User: Which surface does this nanobody cover on its target, a toxin from Bdellovibrio?

Target sequence: MKRINADKNRKIQRERGHSIEEVVTEGVLLDVRANPKYPKQFVEIYFFKDYVWAVVTAEDPERYITMYKSRKLKKEYGL

Starting nanobody: QVKLQQSGGGLVQPGGSLRLSCAASESVSNILLRGWYRQAPGNQRELVATITSLGFINYADSVKGRFTISRDNAKNTVYLQMNNLEPGDTAVYYCNLYARETVRSGASYWGQGTQVTVSS

Folding the sequences together gives this model.
Amino acid sequence: MKRINADKNRKIQRERGHSIEEVVTEGVLLDVRANPKYPKQFVEIYFFKDYVWAVVTAEDPERYITMYKSRKLKKEYGL
Amino acid sequence: QVKLQQSGGGLVQPGGSLRLSCAASESVSNILLRGWYRQAPGNQRELVATITSLGFINYADSVKGRFTISRDNAKNTVYLQMNNLEPGDTAVYYCNLYARETVRSGASYWGQGTQVTVSS
Repeated sequence: MKRINADKNRKIQRERGHSIEEVVTEGVLLDVRANPKYPKQFVEIYFFKDYVWAVVTAEDPERYITMYKSRKLKKEYGL
Repeated sequence: QVKLQQSGGGLVQPGGSLRLSCAASESVSNILLRGWYRQAPGNQRELVATITSLGFINYADSVKGRFTISRDNAKNTVYLQMNNLEPGDTAVYYCNLYARETVRSGASYWGQGTQVTVSS
């Protein structure tokens, strides 16, 4: 499992009701997109609990950066 | 270990064309994203083009209409057709593959880079 900052992880859990670990282990991975702003970051796109989640990941070191729900992505993937 | 082998760069005059290729040295399962990036001297690496496993394509604004990304899934290969090249396209071009190695992790593979030089 990629690392995540502990304070960020607690904030995500508190504000979004789910952890990144939950989404990446229990969700269905739909797609992966590049992050145009940061070439070593990628966006893993999951379906989980009736929402589409964008999970931002990075390399060097391998880590999760953040996670958010996206109605725009949900629409793009026909869900 | 998977290695990406790039080819097709070189020196070309303005207005010319080049085709870049990038192939995995062995089978890579579950490739989810294929991309081309570039880096000119003194600049940061920037995204040029991507294609996802579901077929979503994205281009940098500076290359739209001139560059075309494509893929050959049977050969684990990604291509970049570059037309109407300009001096500002001069850079080292890198390919990138993002694959899902396990349910919980992905792995990113980068090619070695190929020089593209657009000069009269």

Reply: Mainly a face of strands carrying the target's Asp31, Val32, Arg33, Phe42 and Glu44, with neighboring loops and helices. Numbering runs sequentially along each chain, without an antibody scheme. Every structure here is predicted, and each verdict on binding is computed from those structures, not measured.

User: What does V103F/S105D do? Neither CDR3 residue, Val103 or Ser105, has a steady target contact.

Reply: The pair is predicted to stabilize the complex, and this mutant becomes the current lead. Asp105 packs against the target's Met1 and Lys2 and hydrogen-bonds to their backbone, while the binder's Tyr98 gains a bond to Lys2. Phe103 finds no steady partner, so the gain plausibly comes from an acid engaging the positively charged N-terminus.

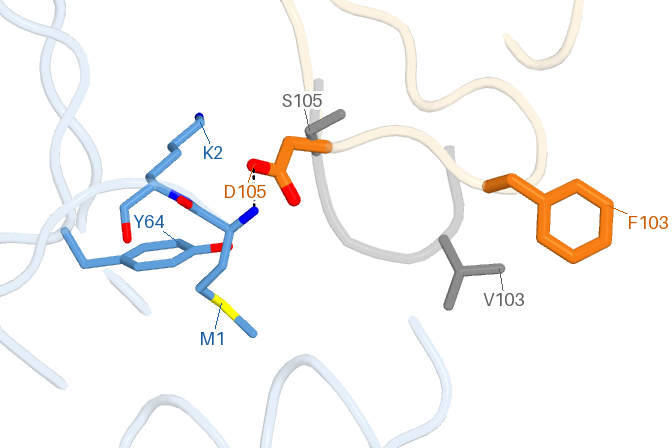
V103F/S105D near the target's Met1 and Lys2, with old side chains gray, new ones orange and target residues blue. In every panel, a dashed line is a polar contact in that particular model; some don't hold up in repeat predictions, and the text doesn't count them.

User: And L33A/T52K? In CDR1, Leu33 rests on the target's Val32, Arg33, Ala34 and Phe42; in CDR2, Thr52 hydrogen-bonds to its Asp31.

Reply: This is computed to be strongly unfavorable, with no reliable binding pose. Alanine probably leaves a hydrophobic pocket underfilled, and lysine may be too long for threonine's place despite the nearby acid.

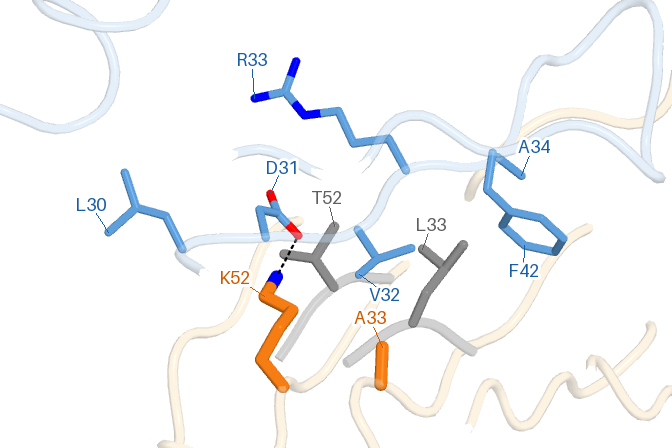
L33A/T52K beside the target's Asp31, Val32 and Phe42.

User: What about N96Q/Y98K in CDR3? Asn96 touches the target's Phe42. Tyr98 lies against its Val32, Phe42 and Glu44, bonding to Lys2 and Glu44.

Reply: These mutations are predicted to destabilize the complex severely, leaving the docking uncertain. Lysine could pair with Glu44, but likely cannot replace a ring that covers hydrophobic surface. Glutamine's share is unknown.

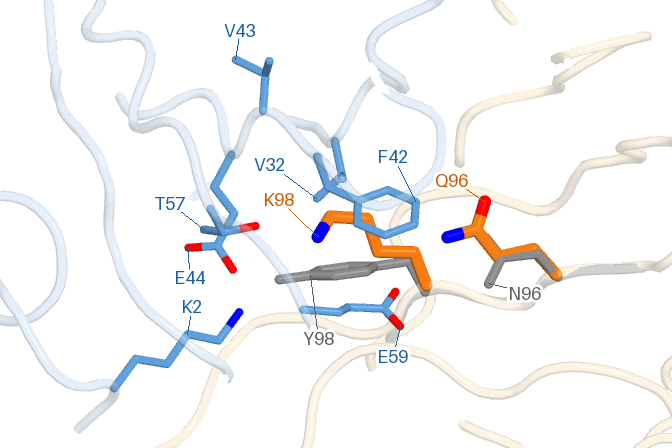
N96Q/Y98K overlaid on the lead's pose, near the target's Val32, Phe42 and Glu44.

User: How does L32N/N96Y fare? The binder's Leu32 packs against the target's Leu29 and Val32, and Asn96 against its Phe42.

Reply: It is computed to be highly unfavorable. The binder shifts: Asn32 keeps only Leu29, Tyr96 has no lasting contact, and the binder's Leu33 leaves the target's Arg33, Ala34 and Phe42. Lost hydrophobic packing or tyrosine's bulk could each be responsible.

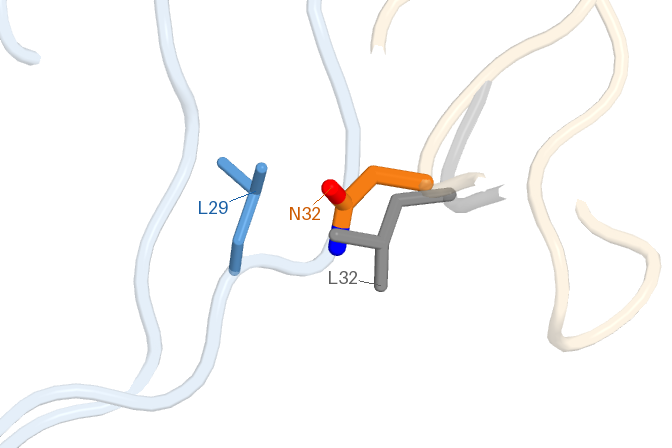
L32N by the target's Leu29, with the old binder laid onto the new pose.

User: Take T50Y/T52Y in CDR2. Thr50 only grazes the target's Ala34, while Thr52 bonds to its Asp31.

Reply: A large destabilization of the complex is predicted, and no dependable pose emerges. Two aromatic rings probably need more room than the threonines leave beside this strand.

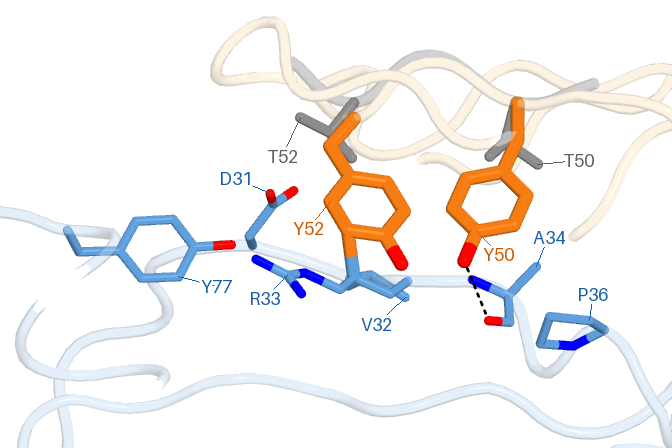
T50Y/T52Y near the target's Asp31, Arg33 and Ala34.

User: What happens with D105E/S108G? In CDR3, Asp105 holds the backbone of the target's Met1 and Lys2, and Ser108 touches its Phe42 and bonds to Glu59.

Reply: The change is computed to be very unfavorable, and the binder cannot be placed with confidence. Glutamate keeps the charge but may overshoot the backbone, while glycine removes a hydroxyl and may loosen the loop.

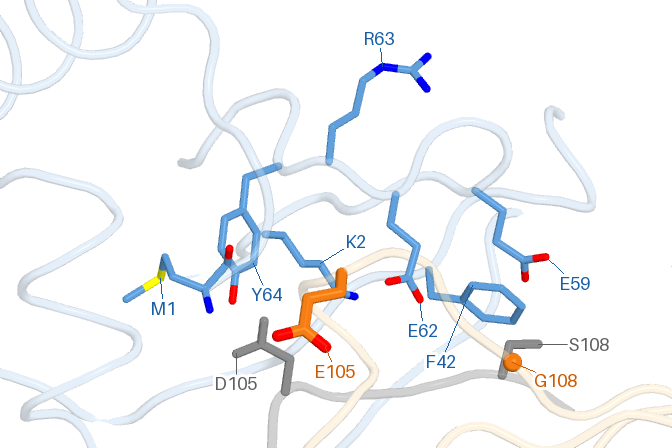
D105E/S108G superposed on the lead's pose, by the target's Met1, Lys2 and Glu59.

User: And F103R/G106T? The binder's Phe103 has no steady partner, and Gly106 bonds to the target's Lys2 through its backbone.

Reply: This mutant is computed to be favorable and takes over as the current lead. Thr106 keeps the backbone bond, adds hydrogen bonds to the target's Lys2 and Glu44, and packs against Glu44; Arg103 merely brushes its Val24. The binder's Tyr98 trades Lys2 for the target's Thr57, and Arg100 loses bonds to the target's Val24 and Tyr46. Threonine's hydroxyl between two charged residues seems the likelier benefit, though it is not tested alone.

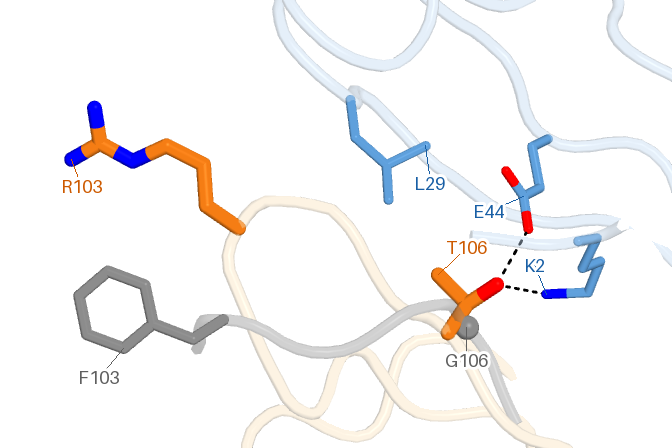
F103R/G106T with the target's Lys2, Leu29 and Glu44.

User: What of S53R/R104T? Ser53 in CDR2 now only skims the target's Asp31, and Arg104 in CDR3 leans on its Thr25.

Reply: Together they are predicted to stabilize the complex, so both carry forward into the current lead. Arg53 bonds to the backbone of the target's Leu30 and, through its own backbone, to Asp31. Thr104 settles against the target's Met1 and Val24, and the binder's Arg103 reaches the backbone of Thr25. The smaller threonine may let the loop sit closer, but either mutation could contribute.

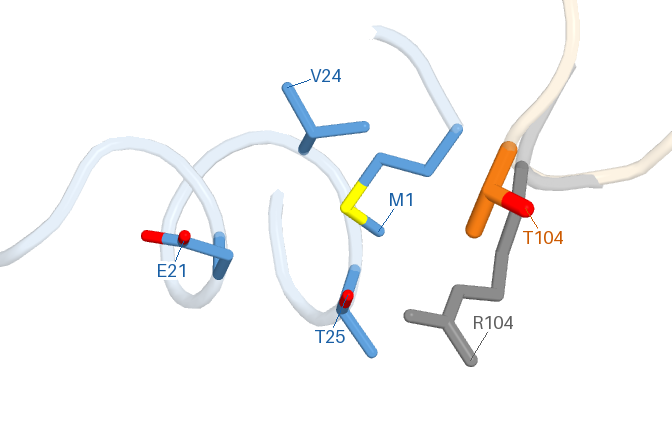
R104T among the target's Met1, Val24 and Thr25.

User: How about R53N/S108F? The binder's Arg53 bonds to the target's Leu30 and Asp31, and Ser108 to its Glu59.

Reply: That is predicted to destabilize the complex greatly. Asn53 keeps just the backbone bond to Asp31. Phe108 contacts the target's Phe42, Glu59 and Glu62 but cannot form serine's hydrogen bond, and the binder's Asn96 and Thr104 lose Phe42 and Met1, respectively. A bulky nonpolar ring between acids may displace CDR3.

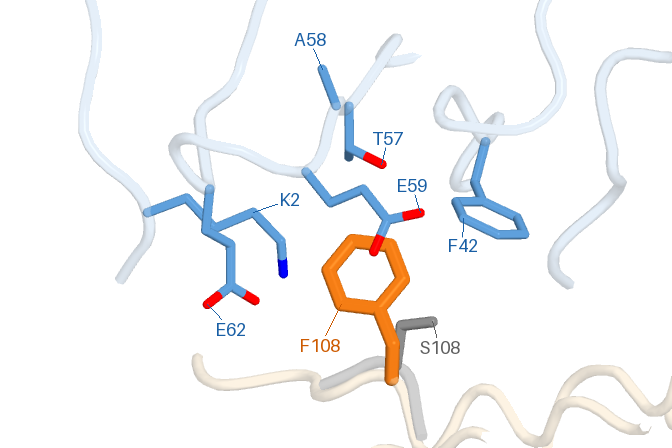
S108F near the target's Phe42, Glu59 and Glu62.

User: Consider L33F/T52D. The binder's Leu33 sits in the pocket by the target's Val32 and Phe42, and Thr52 bonds to its Asp31.

Reply: The result is computed to be unfavorable. Phe33 retains leucine's partners. Asp52 forms a salt bridge with the target's Arg33, but brings a negative charge close to Asp31 and loses that hydrogen bond. Repulsion probably outweighs the bridge, although phenylalanine's size may also matter.

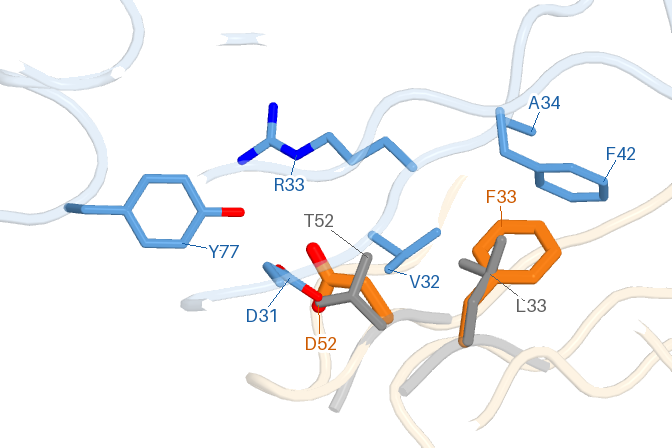
L33F/T52D beside the target's Asp31, Arg33 and Phe42.

User: And L54F/Y98H? Leu54 in CDR2 touches the target's Asp31 and Tyr77, with a backbone bond to Asp31. Tyr98 covers its Val32 and Phe42 and bonds to Glu44 and Thr57.

Reply: Destabilization of the complex is predicted. Phe54 adds packing with the target's Leu30 but loses the backbone bond. His98 still meets Val32 and Phe42, yet bonds to neither Glu44 nor Thr57, presumably because it lacks tyrosine's reach.

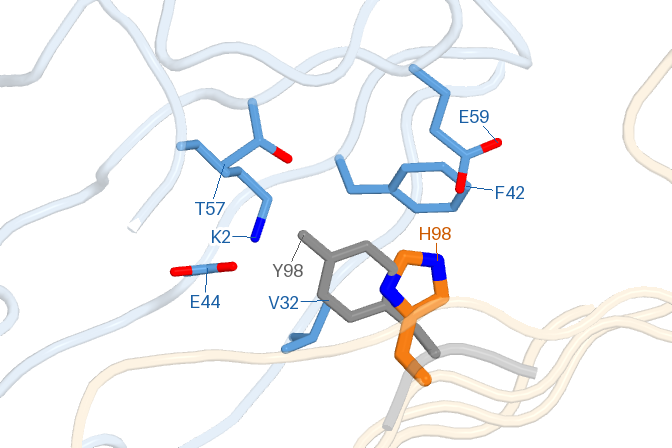
Y98H near the target's Phe42, Glu44 and Thr57.

User: What does L33H/T52K give? It replaces the binder's leucine against the target's Val32 and Phe42, and its threonine at Asp31.

Reply: It is computed to be sharply unfavorable, with no trustworthy pose. Histidine may be too polar for the pocket. Lys52 also appears in L33A/T52K, which makes it a suspect, but both mutants give up Leu33 as well.

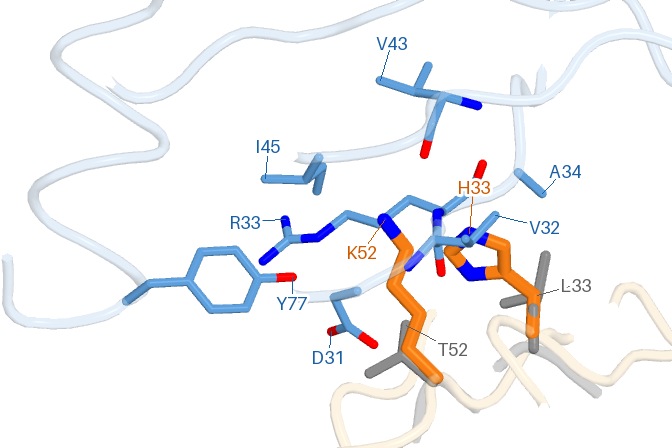
L33H/T52K laid onto the lead's pose, near the target's Asp31, Val32 and Arg33.

User: And T52S/R53W? Both binder residues bond to the target's Asp31, and Arg53 also to its Leu30 backbone.

Reply: This is computed to be about neutral, so the current lead stays. Ser52 preserves the hydrogen bond to Asp31, and Trp53 keeps the backbone bond while losing Leu30. A small hydroxyl apparently suffices at 52, and arginine's bond to Leu30 looks dispensable.

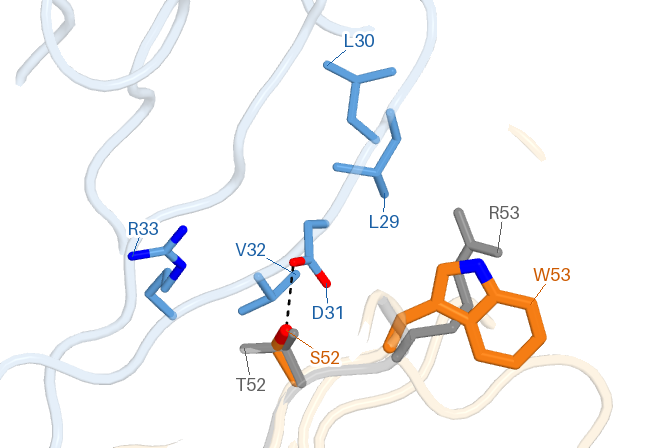
T52S/R53W along the target's Leu30, Asp31 and Val32.

User: What about L54P/D105Y? The binder's Leu54 contacts the target's Asp31 and Tyr77, and Asp105 bonds to its Met1 backbone.

Reply: The pair is predicted to destabilize the complex. Pro54 touches only Asp31 and has no backbone NH to donate, and the neighboring Arg53 loses its bonds too. Tyr105 leaves Met1 to bond with the target's Glu62, which seemingly does not make up for these losses.

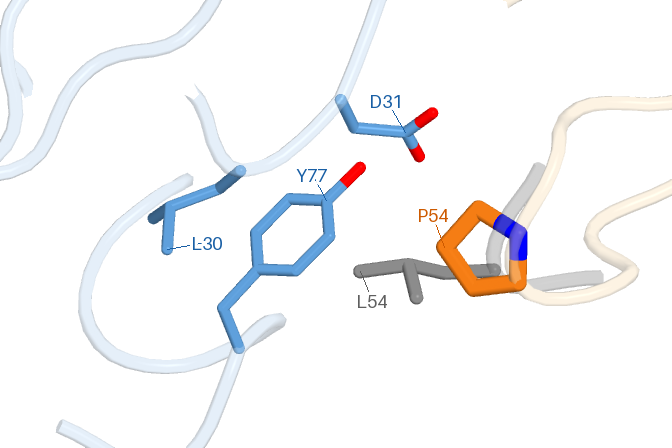
L54P by the target's Leu30, Asp31 and Tyr77.

User: How does L32E/T52M turn out? The binder's Leu32 lies on the target's Leu29 and Val32, and Thr52 bonds to its Asp31.

Reply: A heavy loss of complex stability is predicted, and the binding mode is unresolved. Glutamate would put a charge on a hydrophobic patch, while methionine is longer than threonine and lacks its hydroxyl. Either may be costly.

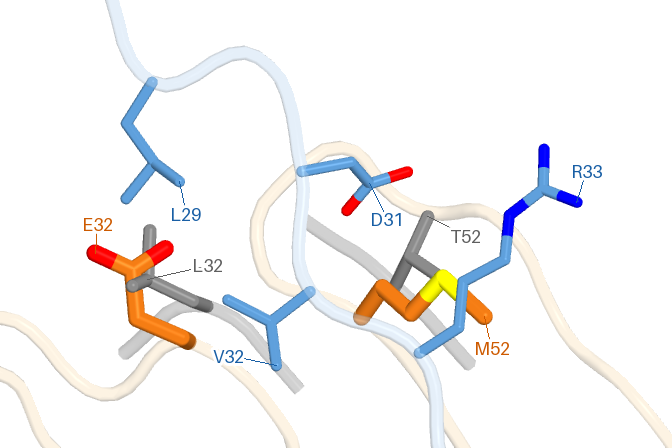
L32E/T52M near the target's Leu29, Asp31 and Val32.

User: And Y98R/T106G? The binder's Tyr98 packs on the target's Val32 and Phe42, and both Tyr98 and Thr106 bond to its Glu44.

Reply: This mutant is computed to be strongly unfavorable and has no convincing pose. Glycine is tolerated at 106 in earlier leads, so suspicion falls on Arg98. Like lysine, it probably substitutes poorly for an aromatic ring.

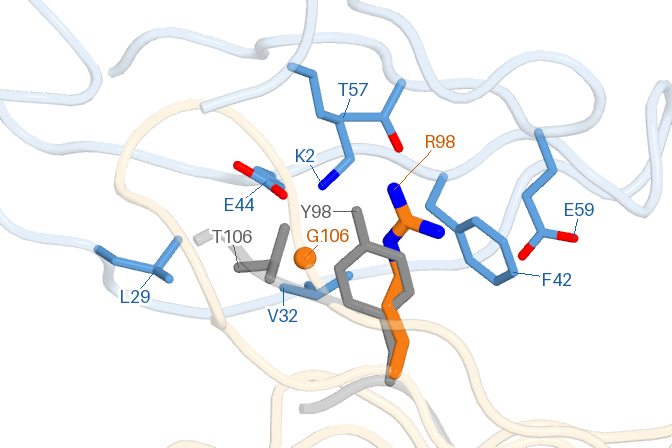
Y98R/T106G overlaid on the lead's pose, by the target's Lys2, Phe42 and Glu44.

User: What happens with L54I/R103N? The binder's Leu54 touches the target's Asp31 and Tyr77, and Arg103 bonds to its Thr25 backbone.

Reply: These mutations are predicted to destabilize the complex substantially. Ile54 keeps Tyr77 but loses Asp31, perhaps because it branches close to the backbone. Asn103 only grazes the target's Val24 and Thr25, and Thr106 stops packing against its Glu44. The contacts do not fully explain so large an effect.

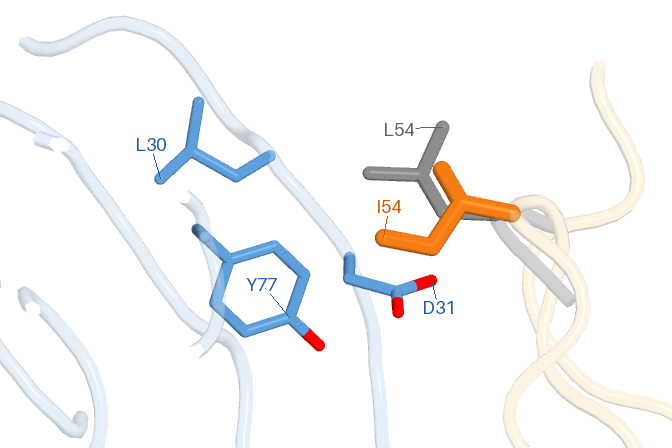
L54I beside the target's Leu30, Asp31 and Tyr77.

User: Which design is best overall?

Reply: The one carrying S53R/V103R/R104T/S105D/G106T. It has a confidently modelled interface and is computed to be far more favorable than the start.

Final nanobody: QVKLQQSGGGLVQPGGSLRLSCAASESVSNILLRGWYRQAPGNQRELVATITRLGFINYADSVKGRFTISRDNAKNTVYLQMNNLEPGDTAVYYCNLYARETRTDTASYWGQGTQVTVSS

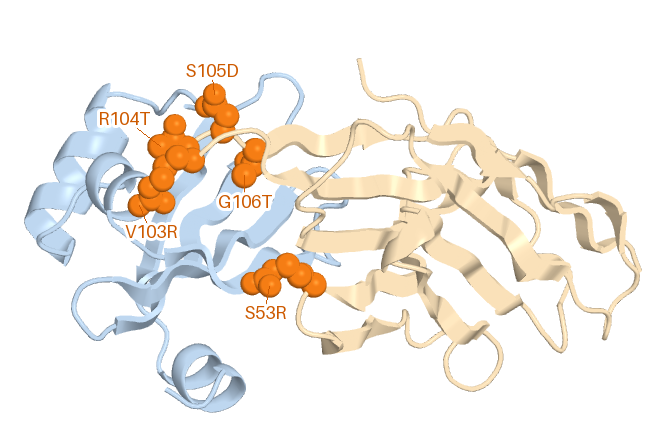
The final complex, with the target pale blue, the binder pale orange and side chains that differ from the start as orange spheres.

User: So what does this target want from a binder?

Reply: The predictions favor hydrophobic packing surrounded by well-placed hydrogen bonds, though paired mutations make each preference an inference. The binder's Leu32 and Leu33 cover the target's Leu29, Val32 and Phe42, while Tyr98 supplies both a ring and a hydroxyl that reaches Glu44 and Thr57. The target's Asp31 suits threonine or serine at binder position 52 and leucine at 54, with the backbone bonds of 53 and 54 intact.

In CDR3, the favored set is Arg103 at the target's Thr25, Thr104 and Asp105 at its N-terminus, Thr106 at its Lys2 and Glu44, and Ser108 at its Glu59. The predictions argue against long, bulky or acidic side chains at binder position 52, polar ones at 32 and 33, basic ones at 98 and a large ring at 108.